# Mutating a nanobody against a Clostridium GHKL domain-containing protein

Target, a GHKL domain-containing protein from Clostridium: MIETMSDDLRRFKHDYANVLHILESYIESNDIKGLKTFYKNELQPDSEKIINKNRSLYLLKNIKINSLKGLISSKIYSANSNNINTYIEVYDDIHELSINEIDICRIVGILLDNAIEAAVLCDKKVIRLAIIKKENYTSFIIRNICRKNTPPIHKMYEDGFSTKGYGRGIGLNTVRKIINEKYAKNVFLHTKVKDYIFKQELVIKDLN

Starting nanobody, numbered sequentially along the chain: EVQLVESGGGLVQAGGSLRLSCVASGITYDLIIAAWYRQPPGNERDWVATIRLSGTEYADSVKGRFTVSRDNAKNTLYLQMNSLEPEDTATYYCWDLVRKIWGQGTLVTVSS

A model of the two together, with the target as the first chain:
């Protein structure tokens, strides 16, 4: 988990640094036409999407647990780079959770990975993440949306040969093991599927 | 332009090992769902292994002998092949399932 999070952070910094170097190259060569083309084709595929993504990333500042913020930011970046529209709702400051920092990162990471894997196979690629703080608990709500007409997973694989096990949310066994072994009294995972919305709600109750 | 390039194939004796690499161009994205396939001479492509964000799966014929891994920093997918047998002789391809892009393939020949 820690090594994986370090790799994710390094990738984010690398991608940002690459963009800056590319912009600098255009600026140093006085190539305004090339800069406009790069901006329109690589940085601004849609001005509304860029504005919405910036607002979404800004709300992540409210996650005051740095490792968790870094993990979620990395996953959102990965989702966006695969044309998934992500919506973030974190309006309260999240300072402490009654769960080990490594374990919350592992659990939330698995839930986001499952959402990303499902969303990339859908015609409409959407993920919503909400973190809701209440008096005695905090909820992480992760939703992905698939349209009614989306082909079954095995049909999407016809050209690439599909096998059993694909798309079943393999990491959920790991999440259940962590919860049952270490957090059975205060951490709960609820799964609901309704109207083409897959919803995972992770509830973390405060411990006195 | 997104391309997948396999390497590491060659001639190896039965019982030997090889490590294949698949390098993805376009470092601005992750391979979300990718796979290894192989095409034995004169036959159809057969699935070998799939790697996702959440884990890996293997065809029964290679379980315990082959391992898929990846290095996200290098955008590289690996296939470690151990205890190779003559029936493992094939052209090995990597496949980006999301983008439906095949690599060009790398030939593995296992001599008895």
């Amino acid at each position: 988990m820690i090594e994986t999070m370090s790799d994710d952070l390094r990738r984010f910094k690398h991608d940002y640094a690459n963009v800056l170097h590319i912009l600098e190259s255009y600026i140093e060569s006085n190539d305004i036409k090339g800069l406009k083309t790069f901006y329109k084709n690589e940085l601004q595929p849609d001005s509304e999407k860029i504005i919405n993504k910036n607002r979404s990333l800004y709300l992540l500042k409210n996650i005051k647990i740095n490792s968790l913020k870094g993990l979620i930011s990395s996953k959102i970046y990965s989702a966006n780079s695969n044309n998934i529209n992500t919506y973030i709702e974190v309006y309260d400051d999240i300072h402490e959770l009654s769960i080990n920092e490594i374990d919350i990162c592992r659990i939330v990471g698995i839930l986001l990975d499952n959402a990303i894997e499902a969303a990339v196979l859908c015609d409409k690629k959407v993920i919503r993440l909400a973190i809701i703080k209440k008096e005695n608990y905090t909820s992480f709500i992760i939703r992905n949306i698939c349209r009614k007409n989306t082909p079954p997973i095995h049909k999407m694989y016809e050209d690439g040969f599909s096998t059993k096990g694909y798309g079943r949310g393999i990491g959920l066994n790991t999440v259940r093991k962590i919860i049952n072994e270490k957090y059975a009294k205060n951490v709960f995972l609820h799964t609901k599927v309704k109207d083409y919305i897959f919803k995972q709600e992770l509830v973390i109750k405060d411990l006195n | 332009e997104v391309q997948l390039v396999e390497s590491g194939g060659g001639l190896v004796q039965a019982g030997g090992s090889l490590r294949l690499s698949c390098v993805a161009s376009g470092i601005t994205y992750d391979l979300i769902i990718a796979a290894w396939y192989r095409q034995p001479p004169g036959n159809e492509r057969d699935w070998v292994a799939t790697i996702r964000l959440s884990g890996t799966e293997y065809a029964d014929s290679v379980k315990g002998r082959f391992t898929v891994s990846r290095d996200n920093a290098k955008n590289t997918l690996y296939l470690q092949m151990n205890s190779l047998e003559p029936e493992d002789t094939a052209t090995y391809y990597c496949w980006d399932l999301v983008r439906k892009i095949w690599g060009q393939g790398t030939l593995v020949t296992v001599s008895s």

All structures and binding effects described here were computed, and none has been tested by experiment.

## Trial 1: Tyr29→Phe/Leu53→Met

The starting nanobody, the first reference, had no reliably modeled position on the target, so no contacts could be assigned to its Tyr29 (CDR1) or Leu53 (CDR2). The predicted effect of mutating both was negative. The variant's position was also uncertain, leaving the result unexplained.

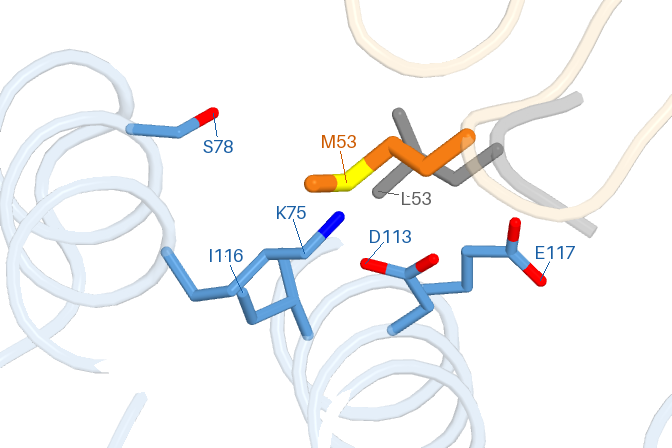
Leu53→Met with target Asp113, Ile116 and Glu117, showing the old side chain in gray, the new one in orange and target residues in blue. Dashes in these pictures mark polar contacts in a single prediction; a bond that most other predictions lack is treated as absent in the text.

## Trial 2: Ile32→Thr/Leu97→Gly

Binder Ile32 (CDR1) and Leu97 (CDR3) likewise had no assignable partners. Replacing them was expected to reduce affinity. Both mutations removed hydrophobic surface, but without a dependable complex neither could be blamed.

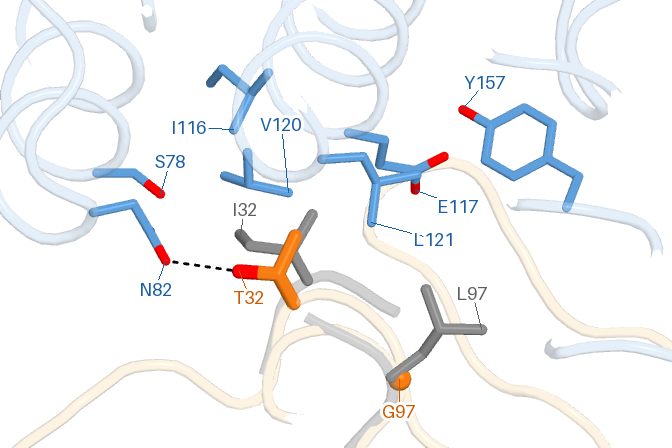
Ile32→Thr/Leu97→Gly with target Asn82, Ile116, Val120 and Leu121.

## Trial 3: Ile33→Tyr

The contacts of Ile33, in the binder's CDR1, were also unknown. An aromatic ring here had a negative predicted effect. Placement remained unresolved, so the model offered no structural reason.

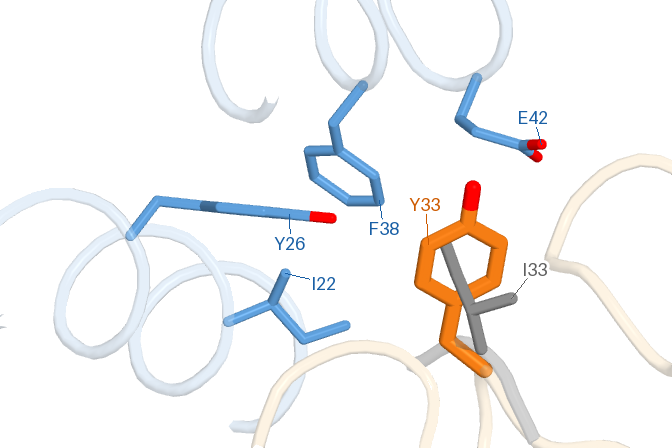
Ile33→Tyr with target Ile22, Tyr26 and Phe38, the old binder superimposed on the new pose.

## Trial 4: Tyr29→Gly

This mutation removed the side chain of binder Tyr29, whose partners were undefined. It was expected to enhance affinity, and the variant became the reference. A credible complex emerged, with Gly29 grazing target Ser81 and Asn82. Losing the ring, which phenylalanine had retained, may have let CDR1 approach this helix, or glycine's flexibility may have allowed a better loop shape.

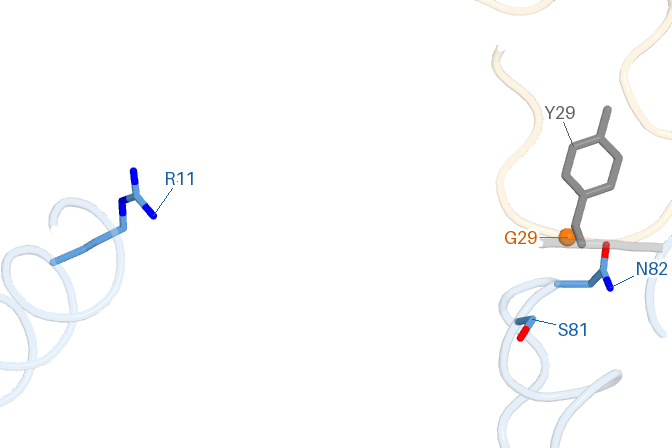
Tyr29→Gly with target Ser81 and Asn82.

## Trial 5: Leu53→Phe

Binder Leu53 lay against Asp113, Ile116 and Glu117 on a target helix and formed a backbone hydrogen bond with Glu117. With phenylalanine, the predicted effect was negative. The same contacts persisted, so they did not explain the loss; leucine's shape may simply have fitted better.

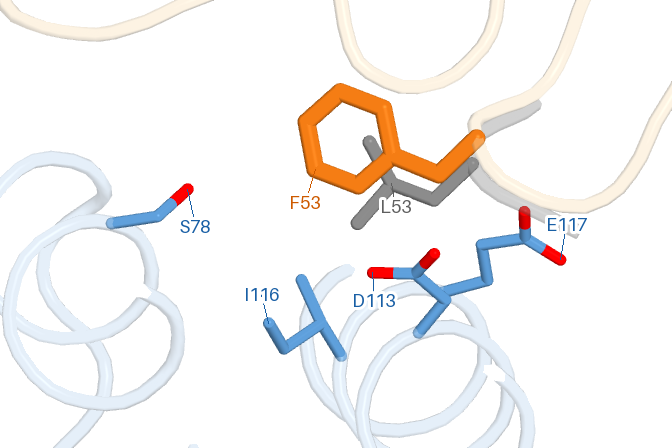
Leu53→Phe with target Asp113, Ile116 and Glu117.

## Trial 6: Val98→Trp/Lys100→Met

In the binder's CDR3, Val98 rested on target Val120, while Lys100 brushed target Met156. The pair of mutations was expected to reduce affinity. The nanobody could no longer be placed reliably. Tryptophan may have been too bulky beside Val120, although its effect was not separated from that of Met100.

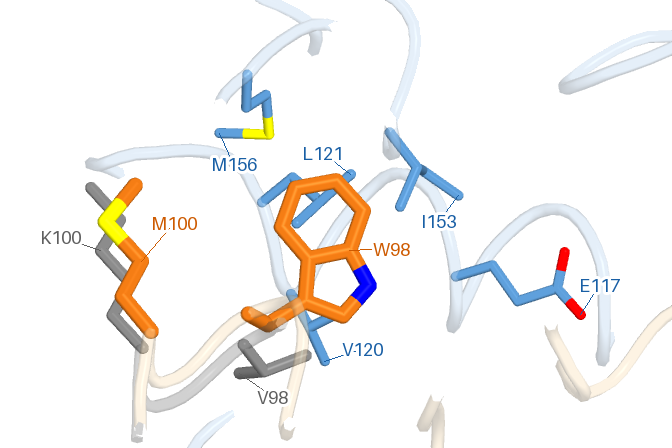
Val98→Trp/Lys100→Met with target Val120, Leu121 and Met156, the variant superimposed on the reference pose.

## Trial 7: Thr56→Ser/Arg99→His

Binder Thr56 (CDR2) and Arg99 (CDR3) made only glancing contact with target Ile170 and Asn82, respectively. The predicted effect was roughly neutral, and the reference was retained. Ser56 still skimmed Ile170, whereas His99 had no consistent partner. These marginal contacts probably contributed little in this design.

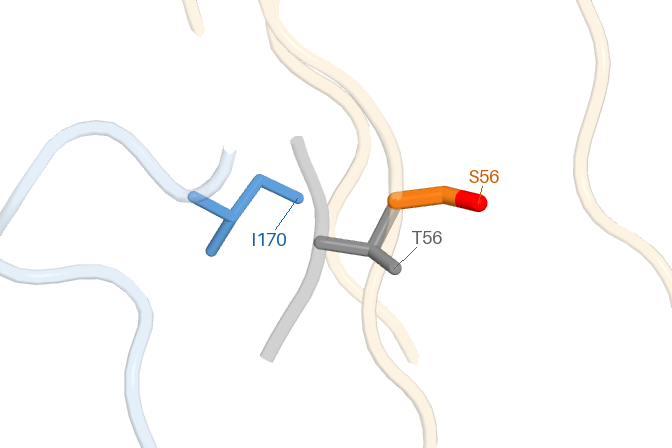
Thr56→Ser with target Ile170.

## Trial 8: Asp30→Asn/Arg52→Ala

Binder Asp30 (CDR1) was hydrogen-bonded to target Ser78, and binder Arg52 (CDR2) leaned on target Glu117. Neutralizing both had a negative predicted effect. The nanobody shifted, and Asn30 made no persistent contact, although Ala52 still reached Glu117. A carboxylate accepts hydrogen bonds more strongly than an amide, and arginine complements an acidic neighbor, so either loss could have mattered.

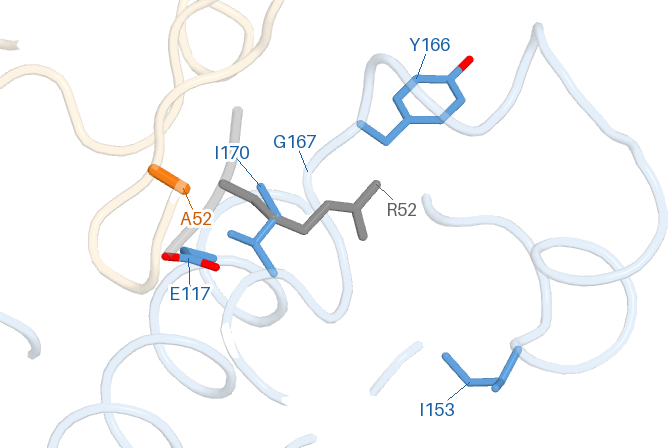
Arg52→Ala with target Glu117, Tyr166 and Ile170.

## Trial 9: Ser54→Leu/Leu97→Glu

Binder Ser54 (CDR2) hydrogen-bonded to target Glu117 through both side chain and backbone, and binder Leu97 packed against target Ile153 and Met156. The predicted effect was positive, and both mutations entered the reference.

The nanobody moved. Leu54 kept the backbone bond and spread across target Ile110, Asp113, Asn114 and Glu117, while Glu97 only grazed target Leu121. Broader packing on the helix plausibly outweighed the lost contacts, since leucine can cover the nonpolar portions even of polar side chains. Neither mutation was tested alone, however.

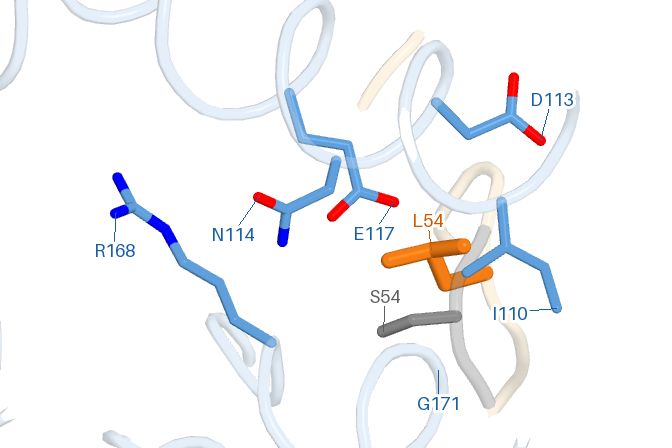
Ser54→Leu with target Ile110, Asp113, Asn114 and Glu117.

## Trial 10: Arg99→Lys

Binder Arg99 lightly touched target Asn82. Lysine, despite preserving the charge, was expected to reduce affinity. The nanobody shifted, yet Lys99 made the same faint contact. The contacts gave no explanation, particularly as histidine had been tolerated in an earlier double mutant.

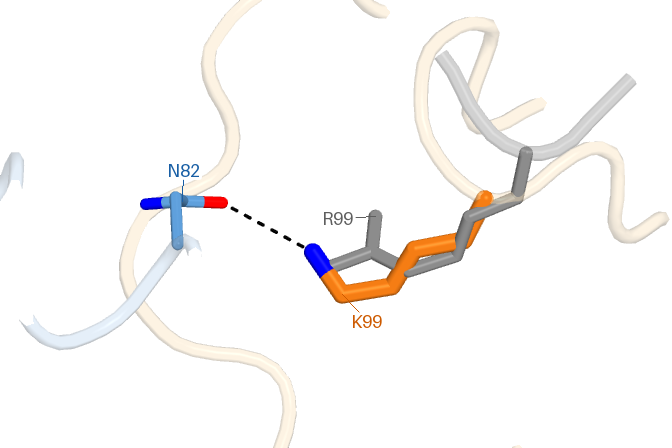
Arg99→Lys with target Asn82.

## Trial 11: Ile33→His/Leu53→Tyr

Binder Ile33 sat against target Glu117 and Leu121, and binder Leu53 held its place on target Asp113, Ile116 and Glu117. The predicted effect was strongly negative. No dependable binding arrangement remained. Aromatic replacements had already fared poorly at each position alone, suggesting that both sites preferred aliphatic side chains.

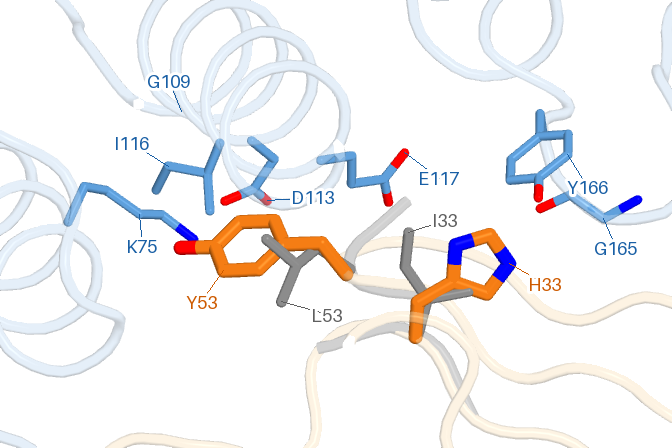
Ile33→His/Leu53→Tyr with target Asp113, Ile116, Glu117 and Tyr166, the variant superimposed on the reference pose.

## Trial 12: Leu53→Val/Val98→Thr

Binder Leu53 and Val98 lay along the same target helix, the former at Asp113, Ile116 and Glu117, the latter at Val120. These mutations were expected to reduce affinity sharply. The modeled complex again became unreliable. Valine may have lacked leucine's reach, and threonine may have placed a hydroxyl against nonpolar surface; their separate contributions were unknown.

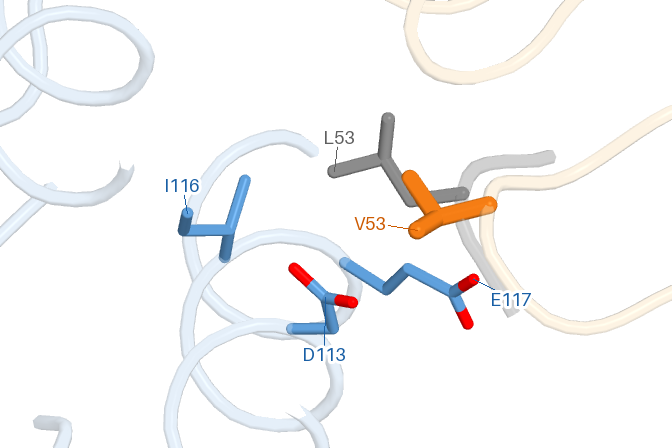
Leu53→Val with target Asp113, Ile116 and Glu117.

## Trial 13: Glu57→Gln

Binder Glu57 (CDR2) skimmed target Ser162, Gly165, Gly167 and Ile170. Removing its charge left predicted affinity about the same, so the reference stood. Gln57 settled against Ile170, apparently a fair exchange for several faint contacts.

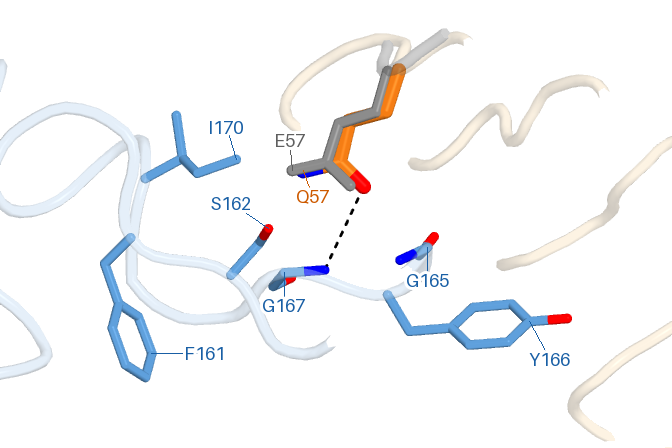
Glu57→Gln with target Ser162, Gly165, Gly167 and Ile170.

## Trial 14: Asp30→Glu/Val98→Pro

In the current reference, binder Asp30 formed a backbone hydrogen bond with target Asn82, and binder Val98 contacted target Val120. Together the mutations were expected to enhance affinity, and both were carried forward.

As the nanobody repositioned, Glu30 kept the Asn82 bond and added one to target Ser78. Pro98 covered target Val120 and Leu121, and binder Arg99 gained a hydrogen bond to Asn82. Glutamate's extra methylene may have supplied reach, while proline offered a compact nonpolar surface and may have stiffened CDR3. The credit could not be divided between them.

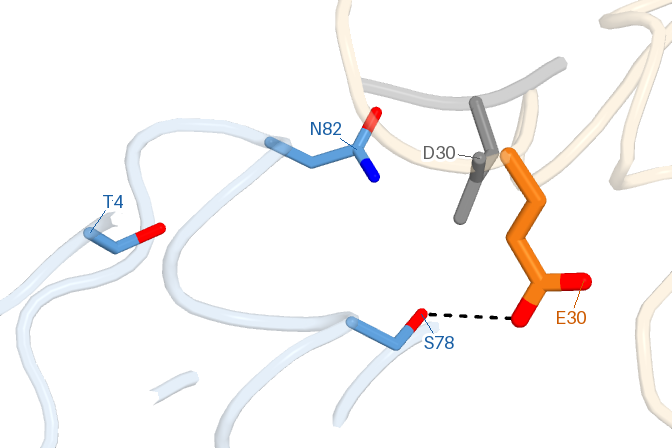
Asp30→Glu with target Ser78 and Asn82.

## Trial 15: Glu57→Gln

Binder Glu57 now hydrogen-bonded to target Ser162 and lay against target Gly165. In this setting the predicted effect of glutamine was neutral, and glutamate was retained. Gln57 instead packed against target Gly167 and bonded to its backbone. One polar contact with the loop seemed to substitute for another.

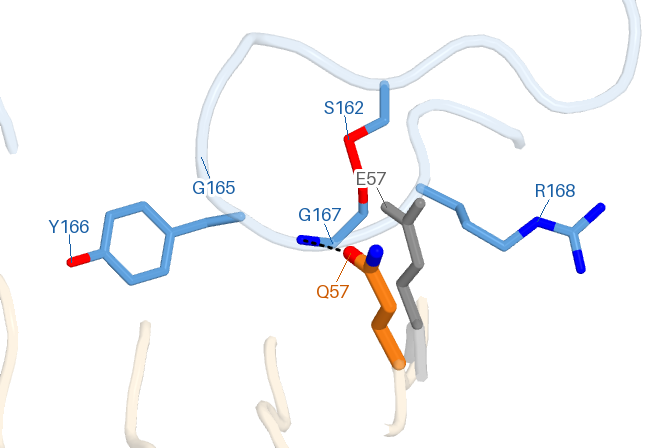
Glu57→Gln with target Ser162, Gly165 and Gly167.

## The best design

The best design came from trial 14 and carried Tyr29→Gly/Asp30→Glu/Ser54→Leu/Leu97→Glu/Val98→Pro. Its predicted binding was far better than that of the starting nanobody, and its interface was modeled with confidence.

Its sequence was: EVQLVESGGGLVQAGGSLRLSCVASGITGELIIAAWYRQPPGNERDWVATIRLLGTEYADSVKGRFTVSRDNAKNTLYLQMNSLEPEDTATYYCWDEPRKIWGQGTLVTVSS

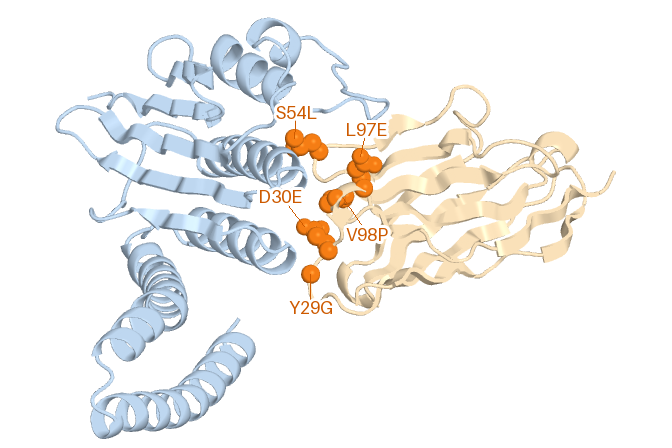
The final complex, with the target in pale blue, the binder in pale orange and side chains that differ from the start as orange spheres.

## What the predictions favored against this target

The predictions favored aliphatic side chains along the target helix from Ile110 to Leu121. Binder Leu53 and Leu54 covered its Asp113 region, and both formed backbone hydrogen bonds with target Glu117. Binder Ile32 contacted target Ile116 and Val120, Ile33 reached Leu121, and Pro98 lay over Val120 and Leu121.

Polar groups suited the flanks. On one side, binder Glu30 bonded to target Ser78 and Asn82, and binder Arg99 to Asn82. On the other, binder Glu97 bonded to the target loop at Tyr166, while binder Arg52 packed against Tyr166 and Glu117. Binder position 57 accepted either glutamate or glutamine beside that loop.

In the binder, the predictions favored glycine over tyrosine at position 29 and disfavored aromatic rings at 33 and 53, as well as lysine at 99. Evidence from double mutants, which was less certain, also argued against methionine or valine at 53, tryptophan or threonine at 98, and removing the charges at 30 and 52 together.